Mutations in a nanobody directed at the sulfurtransferase complex subunit TusB

Target, TusB from Gammaproteobacteria: MKLITLTKPLLDTTALSAICAPGDAILLRQDAVYLCLQPGLTLPVPVLALASDVQWRNIVPQTKVELIDDARWVELCASANQNLLWN

Starting nanobody, numbered sequentially along the chain: QVQLQESGGGLVQAGGSLRLSCAASGRTDSISATGWFRQAPGKEREFVAAVSRLSGSTYYADSVKGRFTISRDNAKNTVFLQMNSLKPEDTAVYYCAGAKFFSGTLGESEFDYWGKGTQVTVSS

The two are predicted to dock like this:
Amino acid sequence: MKLITLTKPLLDTTALSAICAPGDAILLRQDAVYLCLQPGLTLPVPVLALASDVQWRNIVPQTKVELIDDARWVELCASANQNLLWN
Amino acid sequence: QVQLQESGGGLVQAGGSLRLSCAASGRTDSISATGWFRQAPGKEREFVAAVSRLSGSTYYADSVKGRFTISRDNAKNTVFLQMNSLKPEDTAVYYCAGAKFFSGTLGESEFDYWGKGTQVTVSS
Repeated sequence: MKLITLTKPLLDTTALSAICAPGDAILLRQDAVYLCLQPGLTLPVPVLALASDVQWRNIVPQTKVELIDDARWVELCASANQNLLWN
Repeated sequence: QVQLQESGGGLVQAGGSLRLSCAASGRTDSISATGWFRQAPGKEREFVAAVSRLSGSTYYADSVKGRFTISRDNAKNTVFLQMNSLKPEDTAVYYCAGAKFFSGTLGESEFDYWGKGTQVTVSS
């Protein structure tokens, strides 16, 4: 599994989708959690958001994403075959 | 593709317990969550429980909370539904379902792969 982390609210869905493979996951962190306010967000792999970043920013998600806590974030990073930070 | 095979159904008296198993085979790396739905005769199929591979979160219908427990066998492609304190209204065909892109939404349309179902009958 490749864990693809976004930290900015800017998204080129075509470019991001090109690097996704079955079994990969996208994690929204920091300001990227503002993407949860886009109700039409569609990506070819499951999308997660860090709960602490969402809560800190008082975001009520308008799109379907699963929230994970910091402990689960560490577990996913440790178990992933590749960790990729997407600018 | 993905195949899902349920097992463990049967006849049990009210107050009893059953454990359902769902074994997945094929492209199992494409499954991000596994869940259970059930359909009683003459009724629509309804959500029962699900577990997310990525978040680790478990989800339950209100009607089964505290009685049913969903779990995933680590490193194996098997999900279990432990059903305790069974009631006659739990009588249904139980279907295992798998989602490619699970987002935490629990409707049938979220799930892409379906088993054939296993009958659970709770008497008296």

All structures and binding effects here are predictions rather than measurements, and they may be mistaken.

Variant 1. Tyr59 in CDR2 is mutated to His, and the modelled interaction is essentially unchanged. The tyrosine forms a hydrogen bond with target Glu66, whereas the shorter histidine makes no lasting contact with TusB. That bond appears dispensable here, perhaps because nanobody Ser52 and Ser55 also bond to the same carboxylate. Tyr59 is retained.

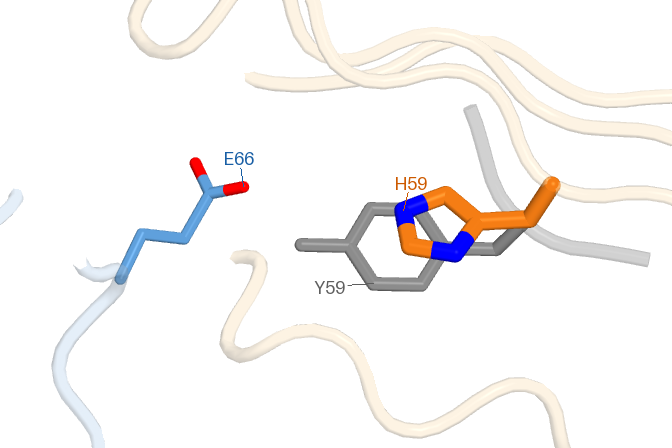
Tyr59 to His near target Glu66, with the old side chain in gray, the new one in orange and target residues in blue. Throughout, dashed lines are the polar contacts of just the one model drawn; a bond that most other predictions lack is treated as absent in the text.

Variant 2. Three CDR3 mutations, Lys100 to Arg, Ser103 to Gly and Thr105 to Tyr, together score above the starting design. Position 100 only grazes target Pro46 with either residue. Ser103 rests against target Lys64, while its glycine replacement just brushes Lys64, Val65 and Glu66. Tyr105 lies against Lys64, which the threonine hardly reaches. An aromatic ring suits the long aliphatic stem of a lysine, and glycine may make room for it, although this variant cannot apportion the gain. All three mutations are carried forward in what becomes the best design so far.

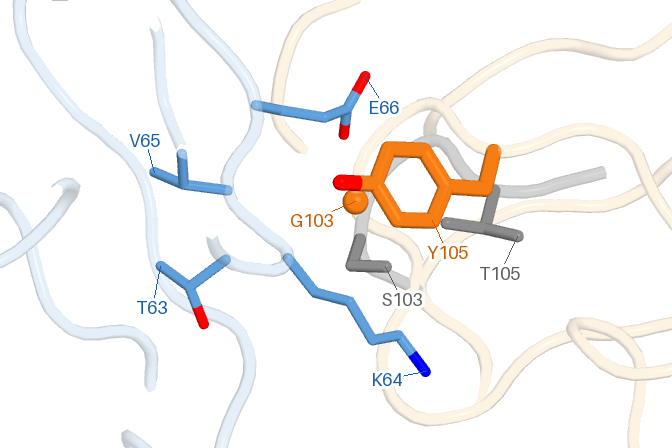
Ser103 to Gly and Thr105 to Tyr beside target Thr63, Lys64, Val65 and Glu66.

Variant 3. With Gly103 to Glu in CDR3, the modelled interaction gets much weaker. Unlike glycine, the glutamate presses against target Lys64, but the salt bridge that nanobody Glu110 makes with this lysine in the best design so far is lost. The added side chain probably disrupts an existing charge pair without adequately replacing it. Gly103 stays.

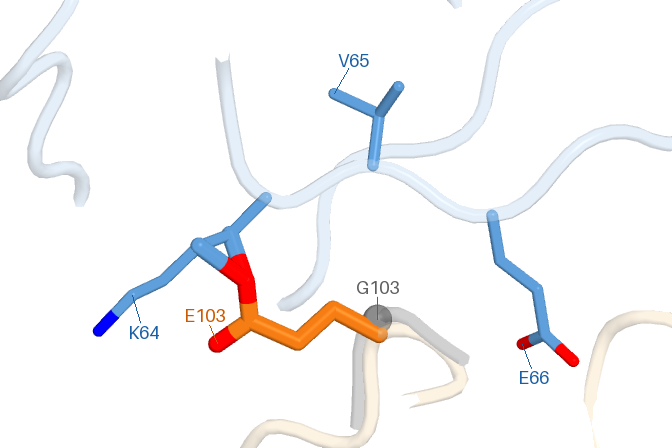
Gly103 to Glu next to target Lys64, Val65 and Glu66.

Variant 4. Ser32 to Ala, in CDR1, scores below the best design so far. Both residues sit against target Pro46, so the direct contact does not explain the drop. Elsewhere, nanobody Ser55 no longer nestles against target Glu66, and Tyr59 loses its hydrogen bond to it. The serine hydroxyl may help to position the loops, and Ser32 is kept.

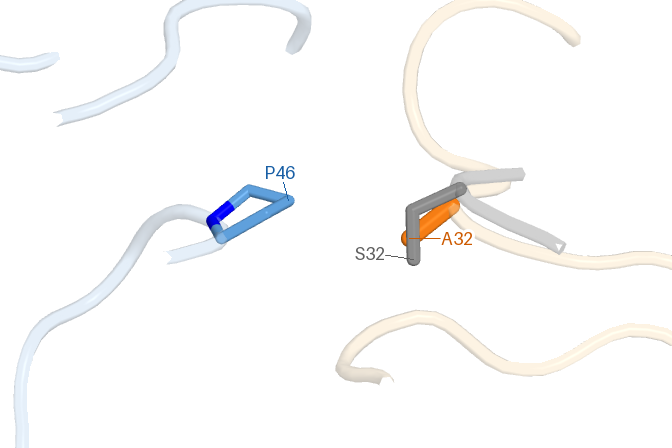
Ser32 to Ala at target Pro46.

Variant 5. Ser55 to Lys and Tyr59 to Thr in CDR2, combined with Phe102 to Leu in CDR3, weaken the modelled interaction greatly, and the nanobody cannot be placed reliably on TusB. All three original residues engage target Glu66: the serine and tyrosine by hydrogen bonding, the phenylalanine by nonpolar contact. Lysine offers a complementary charge, but that evidently does not make up for replacing this close-fitting group. No single mutation can be blamed, and none is kept.

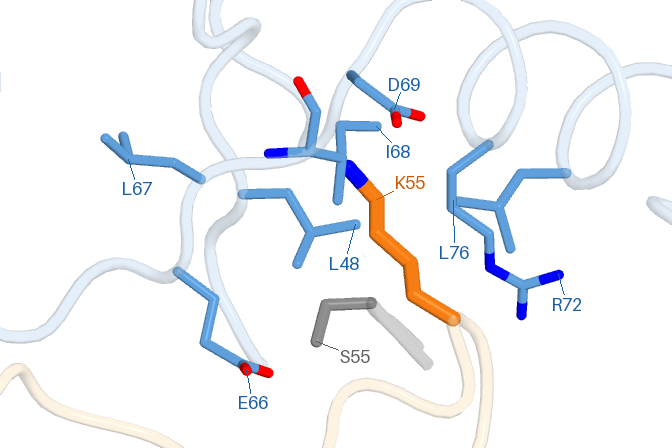
Ser55 to Lys, with the variant laid onto the earlier design's pose, near target Glu66, Ile68 and Arg72.

Variant 6. The CDR3 mutations Arg100 to Leu, Phe102 to Gly and Gly103 to Leu score far below the best design so far. Position 100 remains at the fringe of target Pro46. Gly102 and Leu103 gain backbone hydrogen bonds to target Lys64 and Glu66, respectively, but the phenylalanine ring over Glu66 is gone. Nanobody Tyr59 also loses its bond to Glu66, and Tyr105 leaves Lys64. The new bonds seem a poor exchange for these side-chain contacts, and the set is discarded.

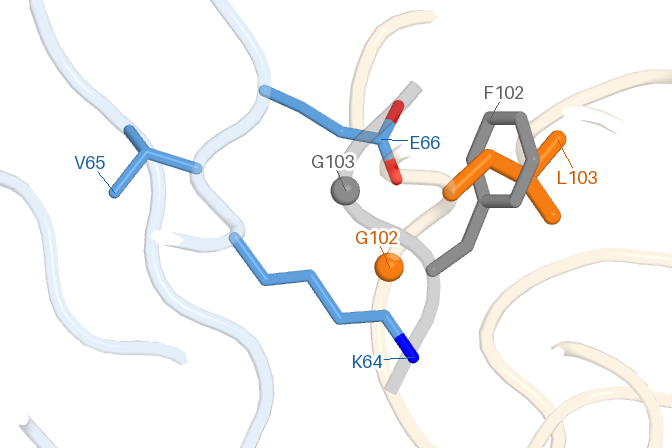
Phe102 to Gly and Gly103 to Leu along target Lys64, Val65 and Glu66.

Variant 7. Glu110 to Asp, in CDR3, leaves the modelled interaction about as strong as before. Each acid forms a salt bridge with target Lys64, whose flexible side chain can presumably accommodate a partner one methylene shorter. The design continues with Glu110.

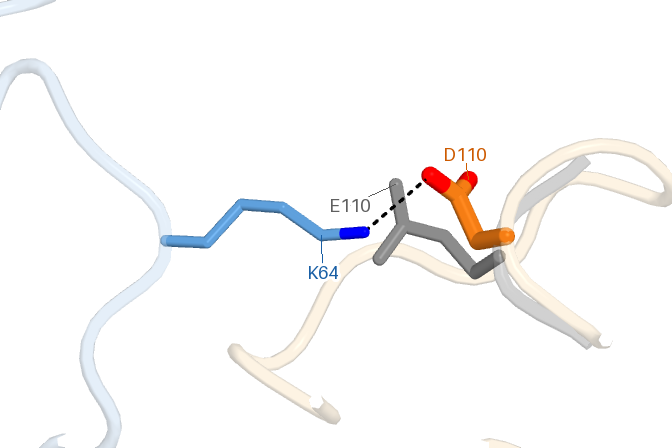
Glu110 to Asp opposite target Lys64.

Variant 8. CDR2 receives Leu54 to Asp, Ser55 to Glu and Ser57 to Tyr. The result scores far below the best design so far, with no dependable binding orientation. Leu54 normally fits against target Ala25, Pro46 and Leu48 and makes a backbone hydrogen bond to Arg72. Ser55 bonds to target Glu66, which Ser57 only skims. A carboxylate on the nonpolar patch and another beside Glu66 are both plausible penalties, though their effects cannot be separated from that of the tyrosine. The original loop stays.

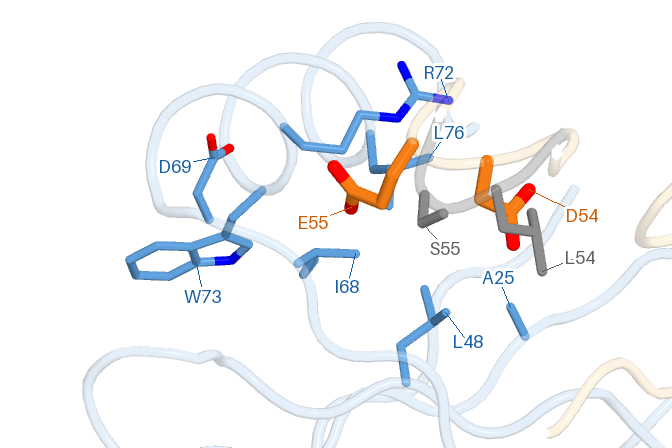
Leu54 to Asp and Ser55 to Glu, with the variant superimposed on the earlier design's pose, near target Ala25, Leu48, Ile68 and Arg72.

Variant 9. The modelled interaction gets weaker with Gly103 to Ser, which restores the starting residue at this CDR3 position. Serine regains its contact with target Lys64, but nanobody Tyr105 loses its own. This reversion isolates a benefit of glycine in the current loop. As with glutamate in variant 3, a side chain at 103 appears to displace a more useful partner of the lysine, so Gly103 remains.

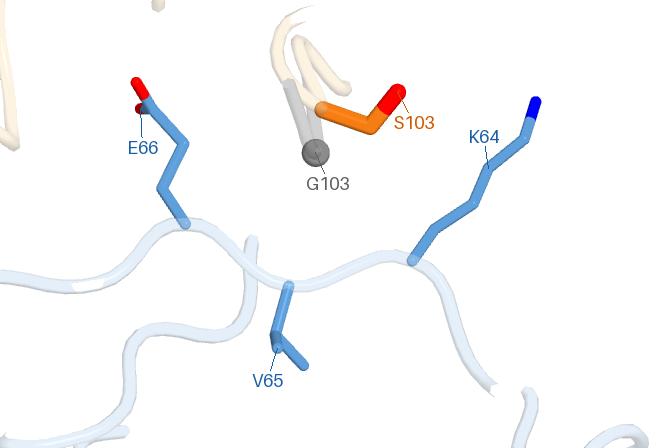
Gly103 to Ser beside target Lys64, Val65 and Glu66.

Variant 10. Ser55 to Asp, in CDR2, makes the modelled interaction far weaker and leaves the binding orientation uncertain. The serine lies close against target Glu66 and hydrogen-bonds to it, so aspartate would be expected to bring two negative charges together. Variants containing Lys55 or Glu55 also fare badly, albeit with other mutations present, which suggests that the site favors a small, neutral hydrogen-bond donor. Ser55 is retained.

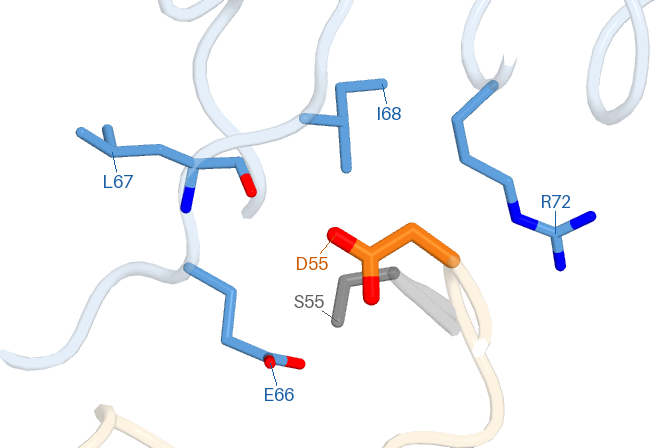
Ser55 to Asp, with the variant overlaid on the earlier design's pose, near target Glu66, Leu67, Ile68 and Arg72.

Variant 11. Tyr59 to Thr, now alone in CDR2, scores below the best design so far. The hydrogen bond to target Glu66 disappears, and threonine finds no stable contact of its own. Histidine gives up the same bond without a clear cost in variant 1, so that loss is an incomplete explanation. An aromatic ring may matter here, or the altered CDR3 may make the position more sensitive. Tyr59 stays.

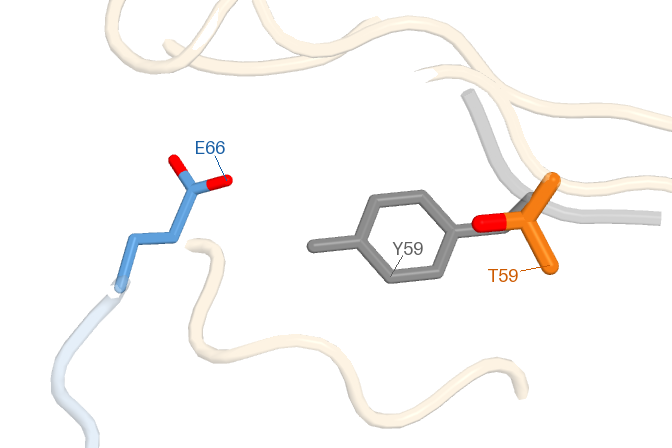
Tyr59 to Thr near target Glu66.

Variant 12. Arg100 to Lys, Gly104 to Tyr and Tyr105 to Phe, all in CDR3, weaken the modelled interaction. Position 100 still has only a glancing contact with target Pro46. Tyr104 reaches target Leu67, where glycine merely brushes Glu66, but Phe105 does not maintain the tyrosine's contact with Lys64. Nanobody Leu54 also parts from target Ala25, and Tyr59 loses its bond to Glu66. The added bulk or the missing hydroxyl may shift the fit, and none of the mutations is adopted.

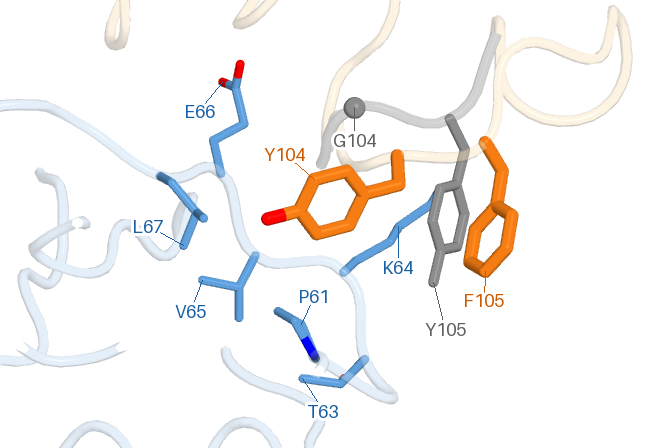
Gly104 to Tyr and Tyr105 to Phe along the target segment from Thr63 to Leu67.

Variant 13. Phe102 to Tyr, in CDR3, gives a weaker modelled interaction. The phenylalanine ring rests on target Glu66, while the tyrosine makes only marginal contact. Although a hydroxyl could in principle bond to the carboxylate, here it seems to keep the ring from seating as closely. Phe102 is kept.

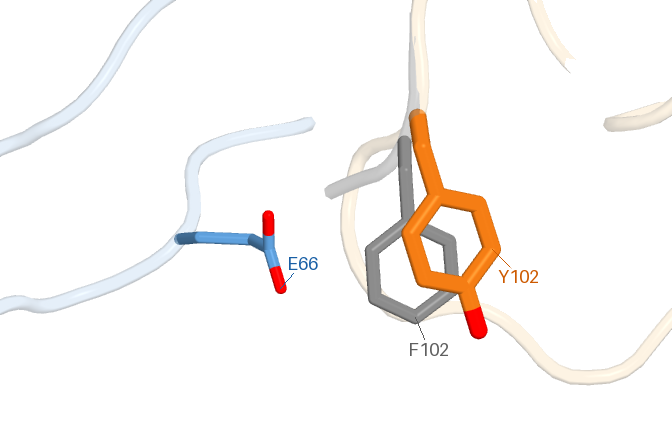
Phe102 to Tyr at target Glu66.

Variant 14. Ser32 to Trp in CDR1, with Arg53 to Tyr and Leu54 to Lys in CDR2, scores far below the best design so far and yields no trustworthy model of the complex. Originally, Ser32 touches target Pro46, Arg53 and Leu54 make backbone hydrogen bonds to target Arg72, and Leu54 covers the nonpolar patch. Tryptophan may be too large for its site, and lysine, like aspartate in variant 8, would put a charge on that patch. The individual effects are unresolved, and all three mutations are dropped.

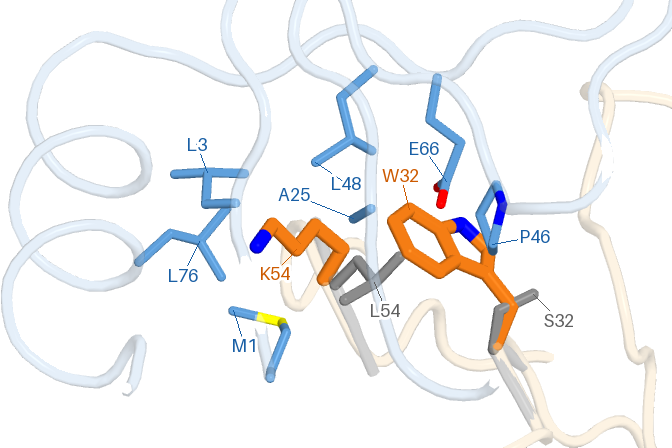
Leu54 to Lys and Ser32 to Trp, with the variant laid onto the earlier design's pose, near target Ala25, Pro46 and Leu48.

Variant 15. With Phe101 to Leu in CDR3, the modelled interaction gets much stronger. In the best design so far, the phenylalanine lies against target Pro44 and Val45, whereas leucine settles against Val45 and Pro46. Both residues are hydrophobic, so the gain probably reflects shape, with the smaller, branched side chain fitting this target loop better than a flat ring. Leu101 is carried forward.

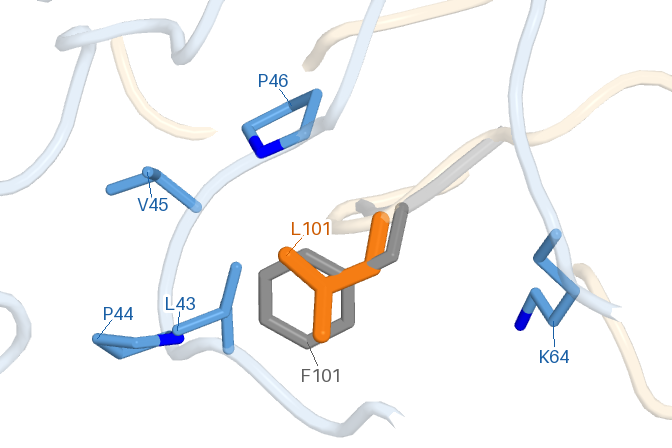
Phe101 to Leu against target Pro44, Val45 and Pro46.

Variant 16. Arg27 to Phe in CDR1, Ser57 to Ala in CDR2 and Leu101 to Pro in CDR3 score far below the new best design so far, and the nanobody's placement becomes unreliable. Before mutation, Arg27 leans on target Pro22, Ser57 scarcely meets Glu66, and Leu101 covers Val45 and Pro46. Proline lacks leucine's reach and constrains the backbone, making it a plausible cause, but it is not tested alone. The mutations are not kept.

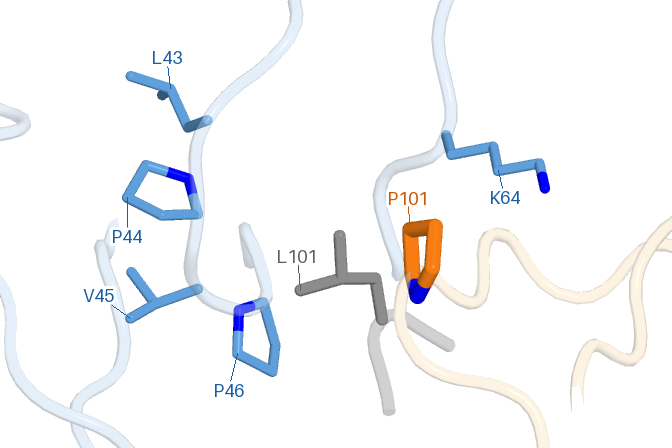
Leu101 to Pro near target Pro44, Val45 and Pro46.

The best design overall is variant 15, which carries Lys100 to Arg, Phe101 to Leu, Ser103 to Gly and Thr105 to Tyr. Its modelled interaction is much stronger than that of the starting nanobody, and its interface is predicted with confidence.

Final sequence: QVQLQESGGGLVQAGGSLRLSCAASGRTDSISATGWFRQAPGKEREFVAAVSRLSGSTYYADSVKGRFTISRDNAKNTVFLQMNSLKPEDTAVYYCAGARLFGGYLGESEFDYWGKGTQVTVSS

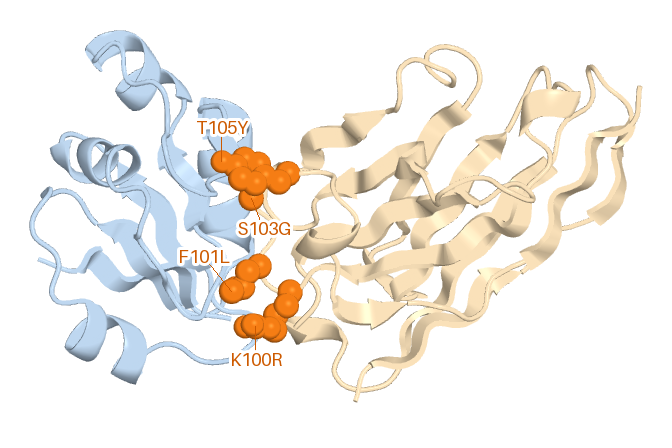
The whole final complex, with the target in pale blue, the nanobody in pale orange and side chains that differ from the start as orange spheres.

The predictions favor a binder that covers the nonpolar surface of TusB with medium-sized aliphatic side chains: Leu54 on target Ala25, Pro46 and Leu48, and Leu101 on Val45 and Pro46, with the small Ser32 also against Pro46. Target Glu66 is best met by neutral hydrogen-bond donors, namely Ser52, Ser55 and Tyr59 (where histidine is tolerated in the starting design), and by the plain ring of Phe102. Target Lys64 favors Tyr105 along its side chain and either Glu or Asp at 110, with Gly103 apparently leaving room for both partners. The binder also holds target Arg72 through backbone hydrogen bonds from Arg53 and Leu54, while its Arg27 rests on target Pro22 and its Asp29 bonds backbone to backbone with Gly23.

The predictions disfavor an acid at binder position 55, a side chain at 103, alanine at 32, threonine at 59 and tyrosine at 102. Charge at 54, lysine at 55, bulk at 32 or 104, and proline at 101 also look unfavorable, although that evidence comes only from combined mutations.